Side-chain swaps in a minibinder against a bacterial DUF2004 protein

The target was a bacterial DUF2004 domain-containing protein, with this sequence: MPSYTLPYFGTINSENLEEYYEVDAEVNGKVVQIDLNFEANTLSLENFERVKSFIENIEKFDQNNHAYIQQNFEGEQDGTVKEYVDFHLDELGDDFLAHIGISNSIDKTQQFLNKLYLTRIGLYPDGKYDTSYFAVFDYTVNSELSDQLMVVKTDHQGHLDHLSWES

The starting design was this 81-residue minibinder: MARKRYPVLITALINKKTGEIRRVGVRLLDDPDDKEIVIVPDNYEVIEFEASSSIPSSGSIKRDKRRLQDMVYPMVMKLLQ

Backbone model:
Amino acid sequence: MPSYTLPYFGTINSENLEEYYEVDAEVNGKVVQIDLNFEANTLSLENFERVKSFIENIEKFDQNNHAYIQQNFEGEQDGTVKEYVDFHLDELGDDFLAHIGISNSIDKTQQFLNKLYLTRIGLYPDGKYDTSYFAVFDYTVNSELSDQLMVVKTDHQGHLDHLSWES
Amino acid sequence: MARKRYPVLITALINKKTGEIRRVGVRLLDDPDDKEIVIVPDNYEVIEFEASSSIPSSGSIKRDKRRLQDMVYPMVMKLLQ
């Protein structure tokens, strides 16, 4: 049976895929869940190479995503990132902010944005669930205290599709 | 991997001023620990509906819940925008 080897996941049978695979991987010094989600039970070699190349570049994509988040905040007055940040600053209050290490200073927003870290990457190489994007990156400021995610969705080359606030 | 079926509540927060969807969430109806803390800012409208969705299970309810969100997000966006 033809097989394909991916970083972290090992050898996968490309002619009899499971619907779902997951691993924990170290990305920029943190443990991140990476999962693969397939609609079909086969995948072309070309699409496997896209998955492999994507996984090999996750650290760079994580850096790019932080820039996407910062740019959205700076460029859109009532944009998605601003609303996500405002929710945490206004509705969860000073006790939450203190727990995640944000001091009461003139730039609480920038401190908040600097606390965002990657927890999970979901890959959709064949458009499962009718998705048009290849990857879903989940960011949080504290996975135990907030169920609210800043989500970055990209194509297979890490180019931004859109940002979303999800829970 | 075994599949697991979850009854879910899907919520969307819609900015009343722009009509844009600003948050999409999923809550597991059968999990008593998955309580939604409903803080809806004044300028938002809430749309909610229930569904029953099946996914391959990781053995972790938290991880399964996140992937249910991935399943429903594109459907919500197509339906409402």
């Amino acid at each position: 049976m033809p097989s394909y080897t991916l970083p972290y996941f090992g050898t996968i049978n490309s002619e009899n895929l499971e619907e779902y695979y997951e691993v924990d991987a170290e990305v920029n010094g943190k443990v991140v869940q990476i999962d693969l989600n397939f609609e079909a039970n086969t995948l072309s070699l070309e699409n496997f190479e896209r998955v492999k190349s994507f996984i090999e570049n996750i650290e760079k994509f994580d850096q790019n995503n932080h820039a996407y988040i910062q740019q959205n905040f700076e460029g859109e007055q009532d944009g998605t990132v601003k609303e996500y940040v405002d929710f945490h600053l206004d509705e969860l209050g000073d006790d939450f902010l203190a727990h995640i290490g944000i001091s009461n200073s003139i730039d609480k927003t920038q401190q908040f944005l600097n606390k965002l870290y990657l927890t999970r990457i979901g890959l959709y190489p064949d458009g499962k669930y009718d998705t048009s994007y290849f990857a879903v990156f989940d960011y949080t400021v504290n996975s135990e205290l907030s169920d609210q995610l800043m989500v970055v969705k990209t194509d297979h080359q890490g180019h931004l599709d859109h940002l979303s606030w999800e829970s | 991997m075994a599949r697991k079926r979850y009854p879910v509540l899907i919520t969307a927060l819609i900015n009343k001023k722009t009509g844009e969807i600003r948050r999409v969430g999923v809550r597991l109806l059968d999990d008593p620990d998955d309580k939604e803390i409903v803080i809806v800012p004044d300028n938002y409208e809430v749309i909610e509906f229930e569904a029953s969705s099946s996914i391959p299970s990781s053995g972790s309810i938290k991880r399964d819940k996140r992937r249910l969100q991935d399943m429903v997000y594109p459907m919500v966006m197509k339906l409402l925008q």

At the site, the binder's second strand paired with the target's backbone at Trp165 and Ser167, while its helix lay across the target's sheet near Arg120 and Glu166. A target helix bearing Glu83 and Glu91 offered further contacts. All structures and changes in binding here were computed, not measured.

The first design was R23F/Y73M. The binder's Arg23, on the pairing strand, had touched target Gln148 and Trp165, while its helical Tyr73 hydrogen-bonded to target His162 and rested on Ser164 and Glu166. The prediction was no change from the running best, so the start was retained. Phe23 lay along target Trp165 to Ser167, and Met73 still reached Glu166. Nonpolar packing may have made up for the lost hydrogen bonds.

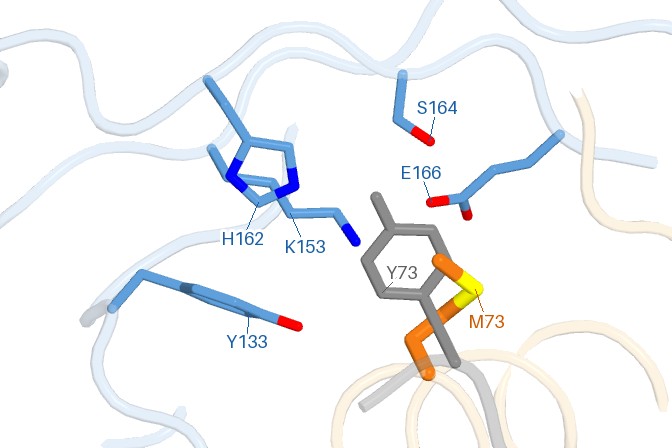
Y73M near target His162, Ser164 and Glu166, with the old side chain gray, the new one orange and target residues blue. These views use one predicted model apiece and draw its polar contacts as dashes; the discussion ignores those that don't recur across predictions.

Next came D70H/Y73N, both on the binder's helix. Asp70 had formed a salt bridge with target Arg120 and a hydrogen bond with Tyr124, while Tyr73 covered target Ser164 and Glu166. The computed verdict was severely detrimental, and the pair was dropped. His70 hydrogen-bonded to target Arg120, and Asn73 to Glu166. Losing the charge pair, the ring's packing or both probably caused the damage.

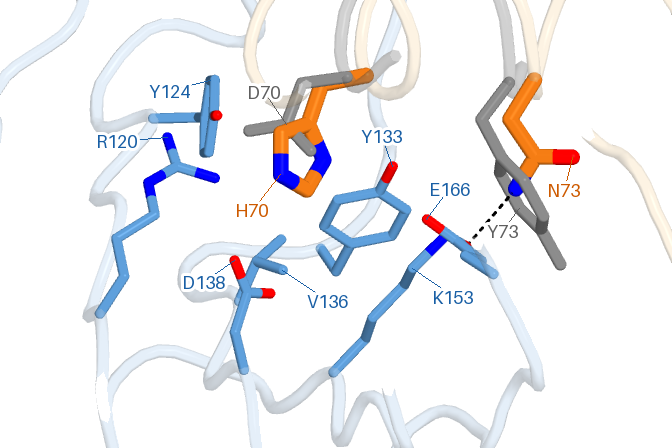
D70H/Y73N among target Arg120, Tyr124, Val136 and Glu166.

R22N/V24I changed the pairing strand, where Arg22 had engaged target Asp78, Thr80 and Glu83, and Val24 made the backbone bonds to Trp165 and Ser167. Relative to the running best, the modelled interaction was neither stronger nor weaker, and neither swap was kept. Asn22 only grazed the target, while Ile24 preserved the pairing. The arginine's polar network apparently mattered less than its extent suggested.

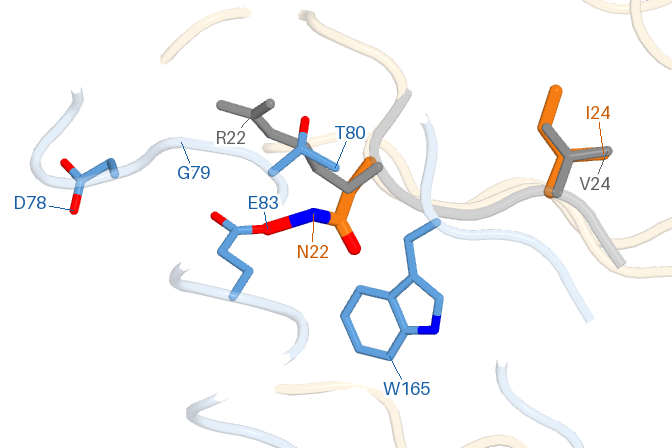
R22N/V24I beside target Asp78, Thr80, Glu83 and Trp165.

P56S/R66Q replaced a third-strand proline resting on target Glu19 and Tyr20, and a helix arginine bridging target Asp138 and Glu166. Binding was expected to stay level with the running best, which remained in place. Ser56 hydrogen-bonded to target Glu19, and Gln66 to Gln33. The old arginine had also sat near the target's positive Arg120, so relief from repulsion may have offset the lost bridges.

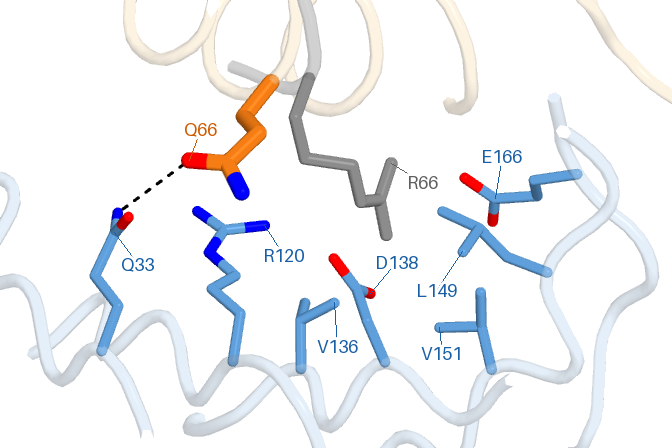
R66Q with target Gln33, Arg120, Asp138 and Glu166.

Y44A/K78R altered the binder's third-strand Tyr44, hydrogen-bonded to target Glu83, and its helical Lys78, paired with target Asp130. Afterward the predicted affinity was the same, and nothing was carried forward. Ala44 had no lasting contact, while Arg78 kept the salt bridge. The tyrosine's bond seemed dispensable here.

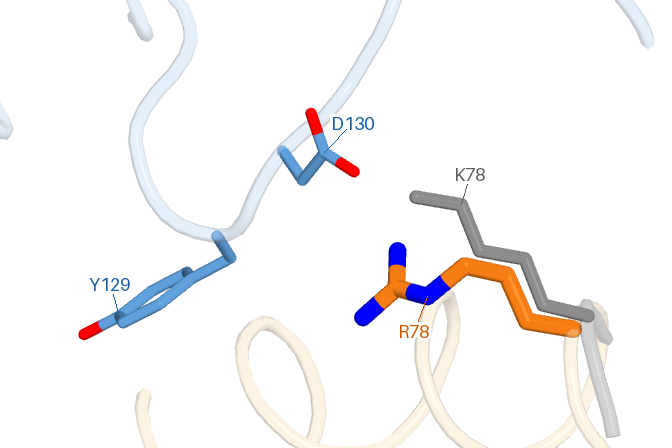
K78R next to target Tyr129 and Asp130.

R22I/R67E removed the strand arginine paired with target Glu83 and a helix arginine that hydrogen-bonded to and leaned on target Tyr20. In the model this neither helped nor hurt binding, so the start stood. Ile22 rested against target Glu83, and Glu67 found Lys128 and Tyr129. Those new partners may explain why a charge reversal was tolerated.

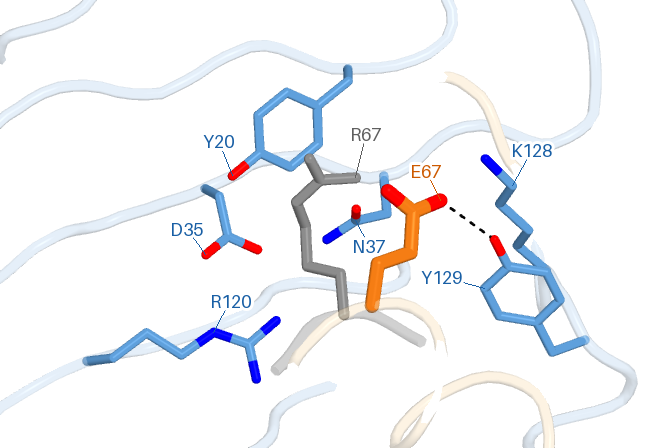
R67E among target Tyr20, Lys128 and Tyr129.

Then came R23H/M71K. The binder's Arg23 had bonded to target Gln148 and lain against Trp165, and its helical Met71 touched target Tyr129. The prediction was an improvement, and this design became the running best. His23 kept the old contacts, added a hydrogen bond to target Ser167 and packed against Glu166, while Lys71 stayed on Tyr129. The compact polar ring may have fitted the strand edge, or the lysine may have suited an acidic target, but their effects were not separated.

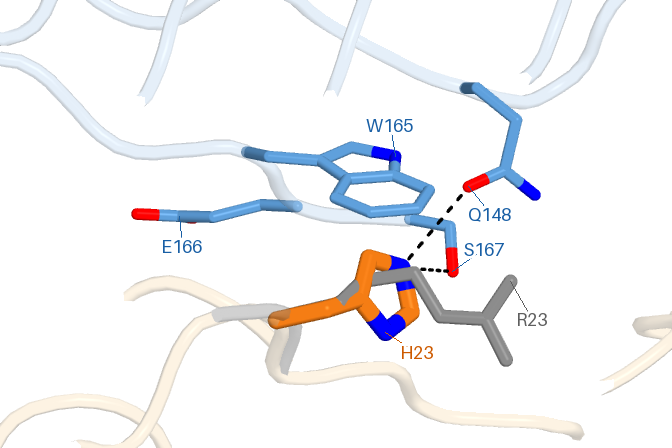
R23H against target Gln148, Trp165, Glu166 and Ser167.

H23Q/R63K exchanged that histidine, along with the binder's helical Arg63, which bridged target Glu22 and Asp24 and bonded to Gln33. The computed verdict was inconsequential, and the pair was set aside. Gln23 retained the bonds to target Gln148 and Ser167, and Lys63 held Glu22 and Gln33 but not Asp24. Similar chemistry seemed sufficient at both positions.

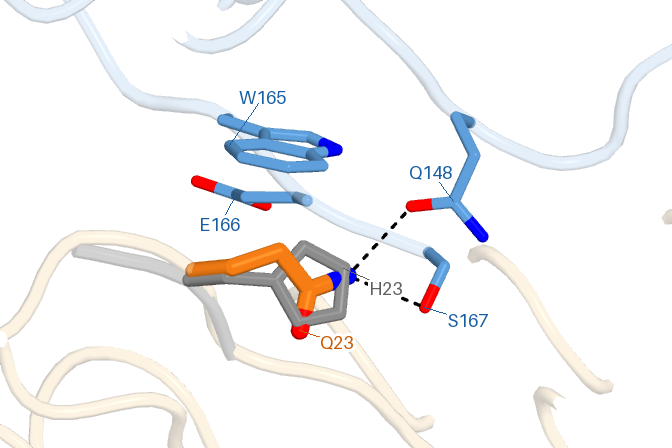
H23Q with target Gln148, Trp165 and Ser167.

E36L/R66N involved the binder's loop residue Glu36, bonded to target Ser167 but close to the negative Asp147, and Arg66, with its bridges to target Asp138 and Glu166. The predicted interaction was neither stronger nor weaker, leaving the running best unchanged. Leu36 made no persistent contact, and Asn66 merely brushed the sheet. Each swap removed an attraction and a repulsion together, which may have cancelled.

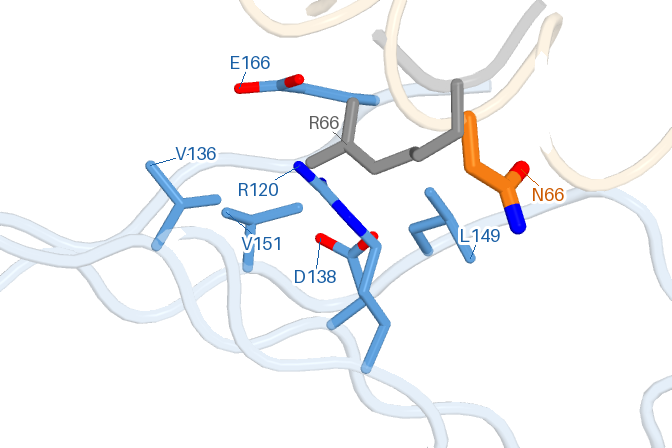
R66N near target Arg120, Asp138 and Leu149.

P56D/Y73T replaced the proline on target Glu19 and Tyr20 and the tyrosine spanning target His162, Ser164 and Glu166. Binding was expected to decrease relative to the running best, and the design was discarded. Asp56 put a negative charge beside target Glu19, and Thr73 scarcely reached Lys153 and Glu166. Repulsion or lost packing could each have been responsible, and the latter would fit the earlier designs with methionine and asparagine at position 73.

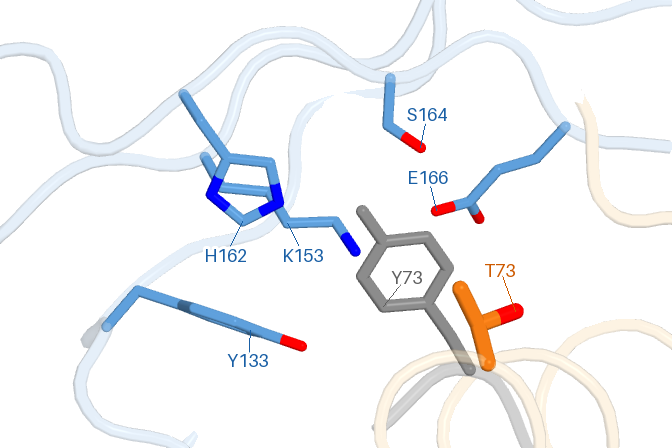
Y73T beside target Lys153, His162, Ser164 and Glu166.

V24M/I55F changed the valine paired with the target's backbone and a third-strand isoleucine that lightly touched target Tyr129. Afterward the predicted affinity was lower, so neither swap was kept. Met24 maintained the pairing, Phe55 had no stable contact, and the binder's Arg22 lost its bonds to target Asp78 and Thr80. Those bonds had been expendable before, so the contacts did not clearly explain the decline.

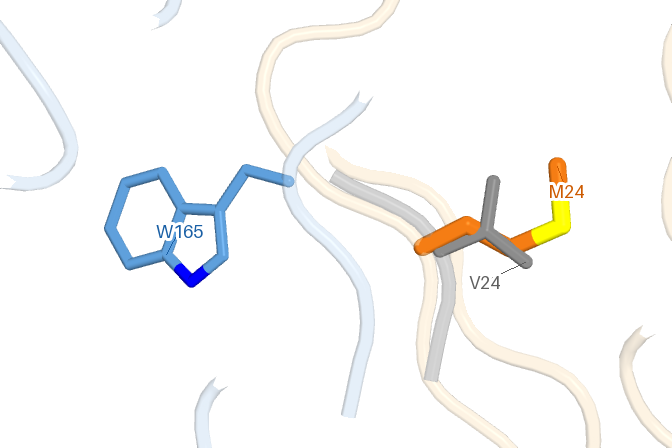
V24M alongside target Trp165.

R3E/P41H altered the binder's first-strand Arg3, salt-bridged to target Glu19, and a loop proline without a regular partner. By the calculation this neither helped nor hurt binding, and the running best stayed. Glu3 now faced a like charge in target Glu19, and His41 remained unengaged. The original bridge probably contributed little.

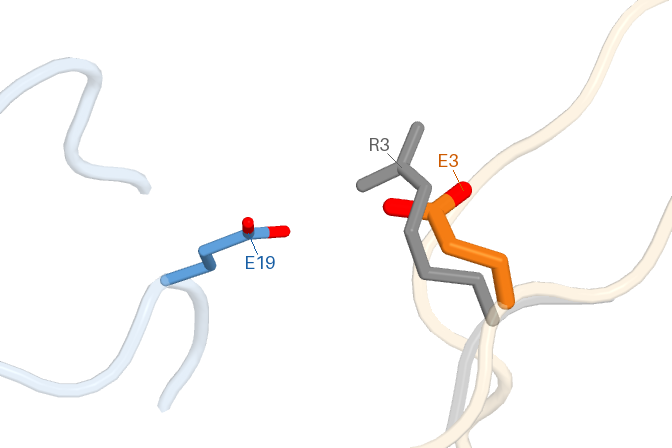
R3E opposite target Glu19.

V24Y/I39N revisited the backbone-paired valine and changed a loop isoleucine lying on target Glu91. The model gave no change from the running best, and the pair was not adopted. Tyr24 kept the pairing and touched target Glu166, while Asn39 hydrogen-bonded to Glu91. The binder's Gln69 lost its hold on target Glu166, so gains and losses may have balanced.

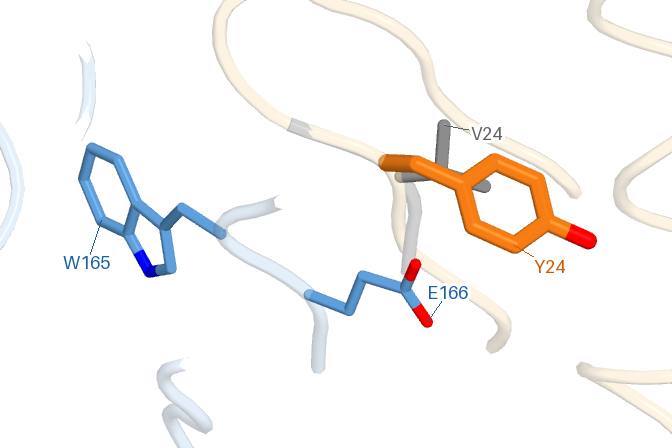
V24Y with target Trp165 and Glu166.

E36A/P41V replaced the glutamate near target Asp147 and Ser167 and, again, the unengaged loop proline. The predicted effect was inconsequential, so both were left behind. Neither new residue settled against the target. As with leucine, simply removing the charge at position 36 appeared insufficient for a gain.

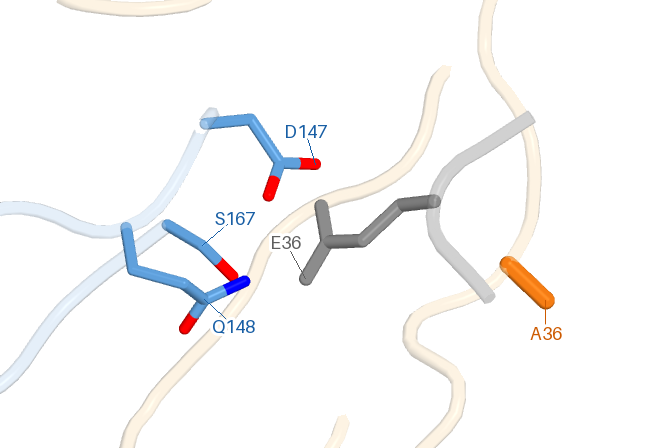
E36A near target Asp147, Gln148 and Ser167.

H23R/R63K restored arginine in place of the histidine bonded to target Gln148 and Ser167, and again replaced the arginine bridging target Glu22 and Asp24. The modelled interaction was neither stronger nor weaker, and the running best held. Arg23 kept the histidine's hydrogen bonds, and Lys63 paired with target Glu22. This hinted that Lys71 had contributed to the earlier gain, although the accompanying swap left that uncertain.

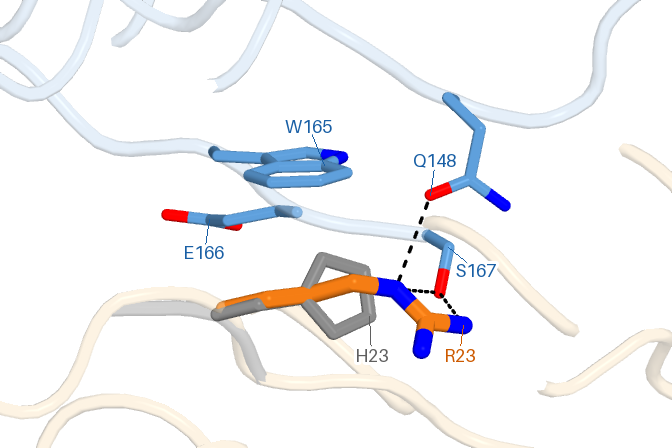
H23R beside target Gln148, Trp165 and Ser167.

E36S/R67Q changed the loop glutamate next to target Asp147 and the helix arginine bonded to target Tyr20. Binding was expected to increase, and this design became the running best. Ser36 hydrogen-bonded to target Asp147 through both backbone and side chain, while Gln67 rested on Tyr20 without the old bond. Elsewhere, the binder's Lys17 paired with target Asp78, and its Asn15 bonded to Glu83. Turning a repulsion into hydrogen bonds, which leucine and alanine had not done, was a plausible reason, though Gln67 could have shared the credit.

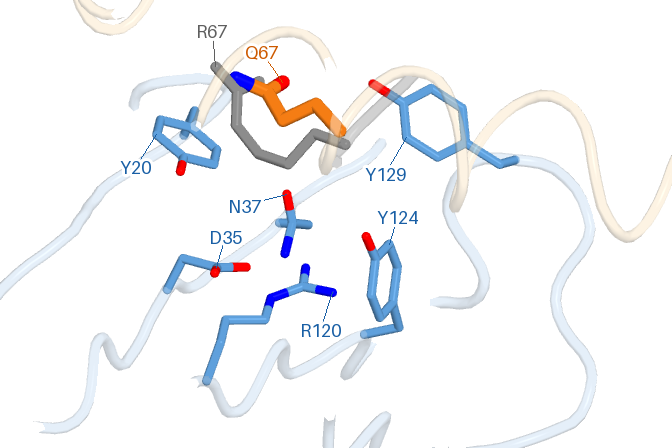
R67Q among target Tyr20, Asp35, Asn37 and Tyr129.

I37V/Q69D shortened a loop isoleucine lying against target Gln148 and replaced a helix glutamine that skimmed target Glu166 and Ser167. Afterward the predicted affinity was far lower, and the design was rejected. The model could not place this binder reliably, so no new contacts could be read. An aspartate near target Glu166 might have been repelled, but that remained conjecture, and the valine could also have mattered.

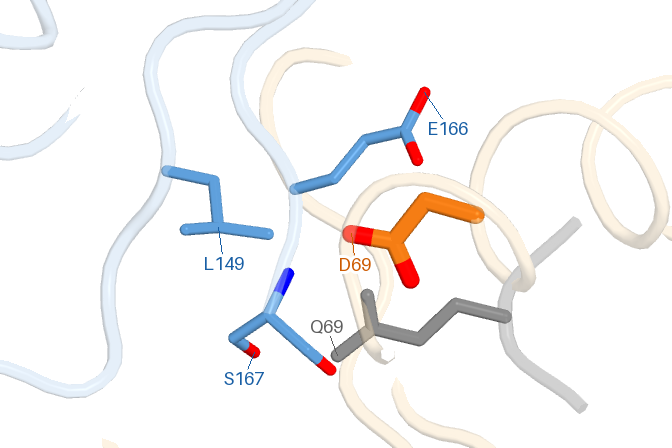
Q69D, laid onto the earlier design's pose, with target Leu149, Glu166 and Ser167.

The best design overall therefore carried R23H/E36S/R67Q/M71K. It was predicted to bind better than the start, and its interface was modelled with confidence.

Its sequence was: MARKRYPVLITALINKKTGEIRHVGVRLLDDPDDKSIVIVPDNYEVIEFEASSSIPSSGSIKRDKRQLQDKVYPMVMKLLQ

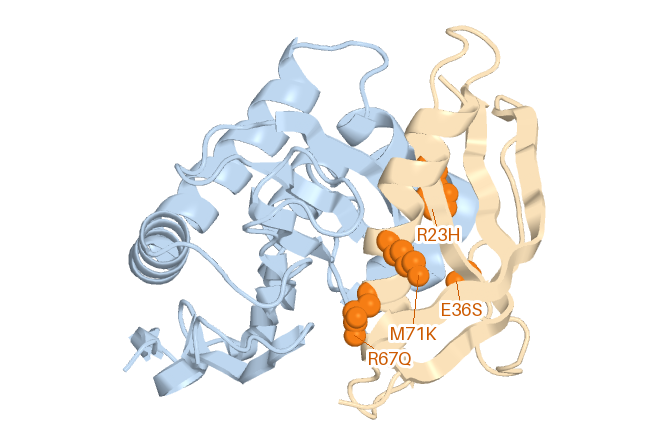
The whole final complex, with the target pale blue, the binder pale orange and side chains that differ from the start as orange spheres.

For this target, the predictions favored a binder strand paired with the backbone of Trp165 and Ser167, and a helix covering the neighboring sheet. That pairing survived every side chain tried at binder position 24, and position 23 accepted several residues able to lie on target Trp165. On the helix, they favored aspartate at 70 facing target Arg120, and a side chain at 73, tyrosine or methionine, long enough to pack against target Glu166. The predicted gains came from His23 with Lys71, and from Gln67 with Ser36, a small hydrogen-bond donor facing target Asp147. Salt bridges from binder positions 3, 22 and 66 appeared negotiable.

Because the swaps came in pairs, the warnings were also shared. The predictions disfavored short polar residues at binder position 73 combined with histidine at 70 or aspartate at 56, methionine at 24 combined with phenylalanine at 55, and valine at 37 combined with aspartate at 69, next to the target's acidic Glu166.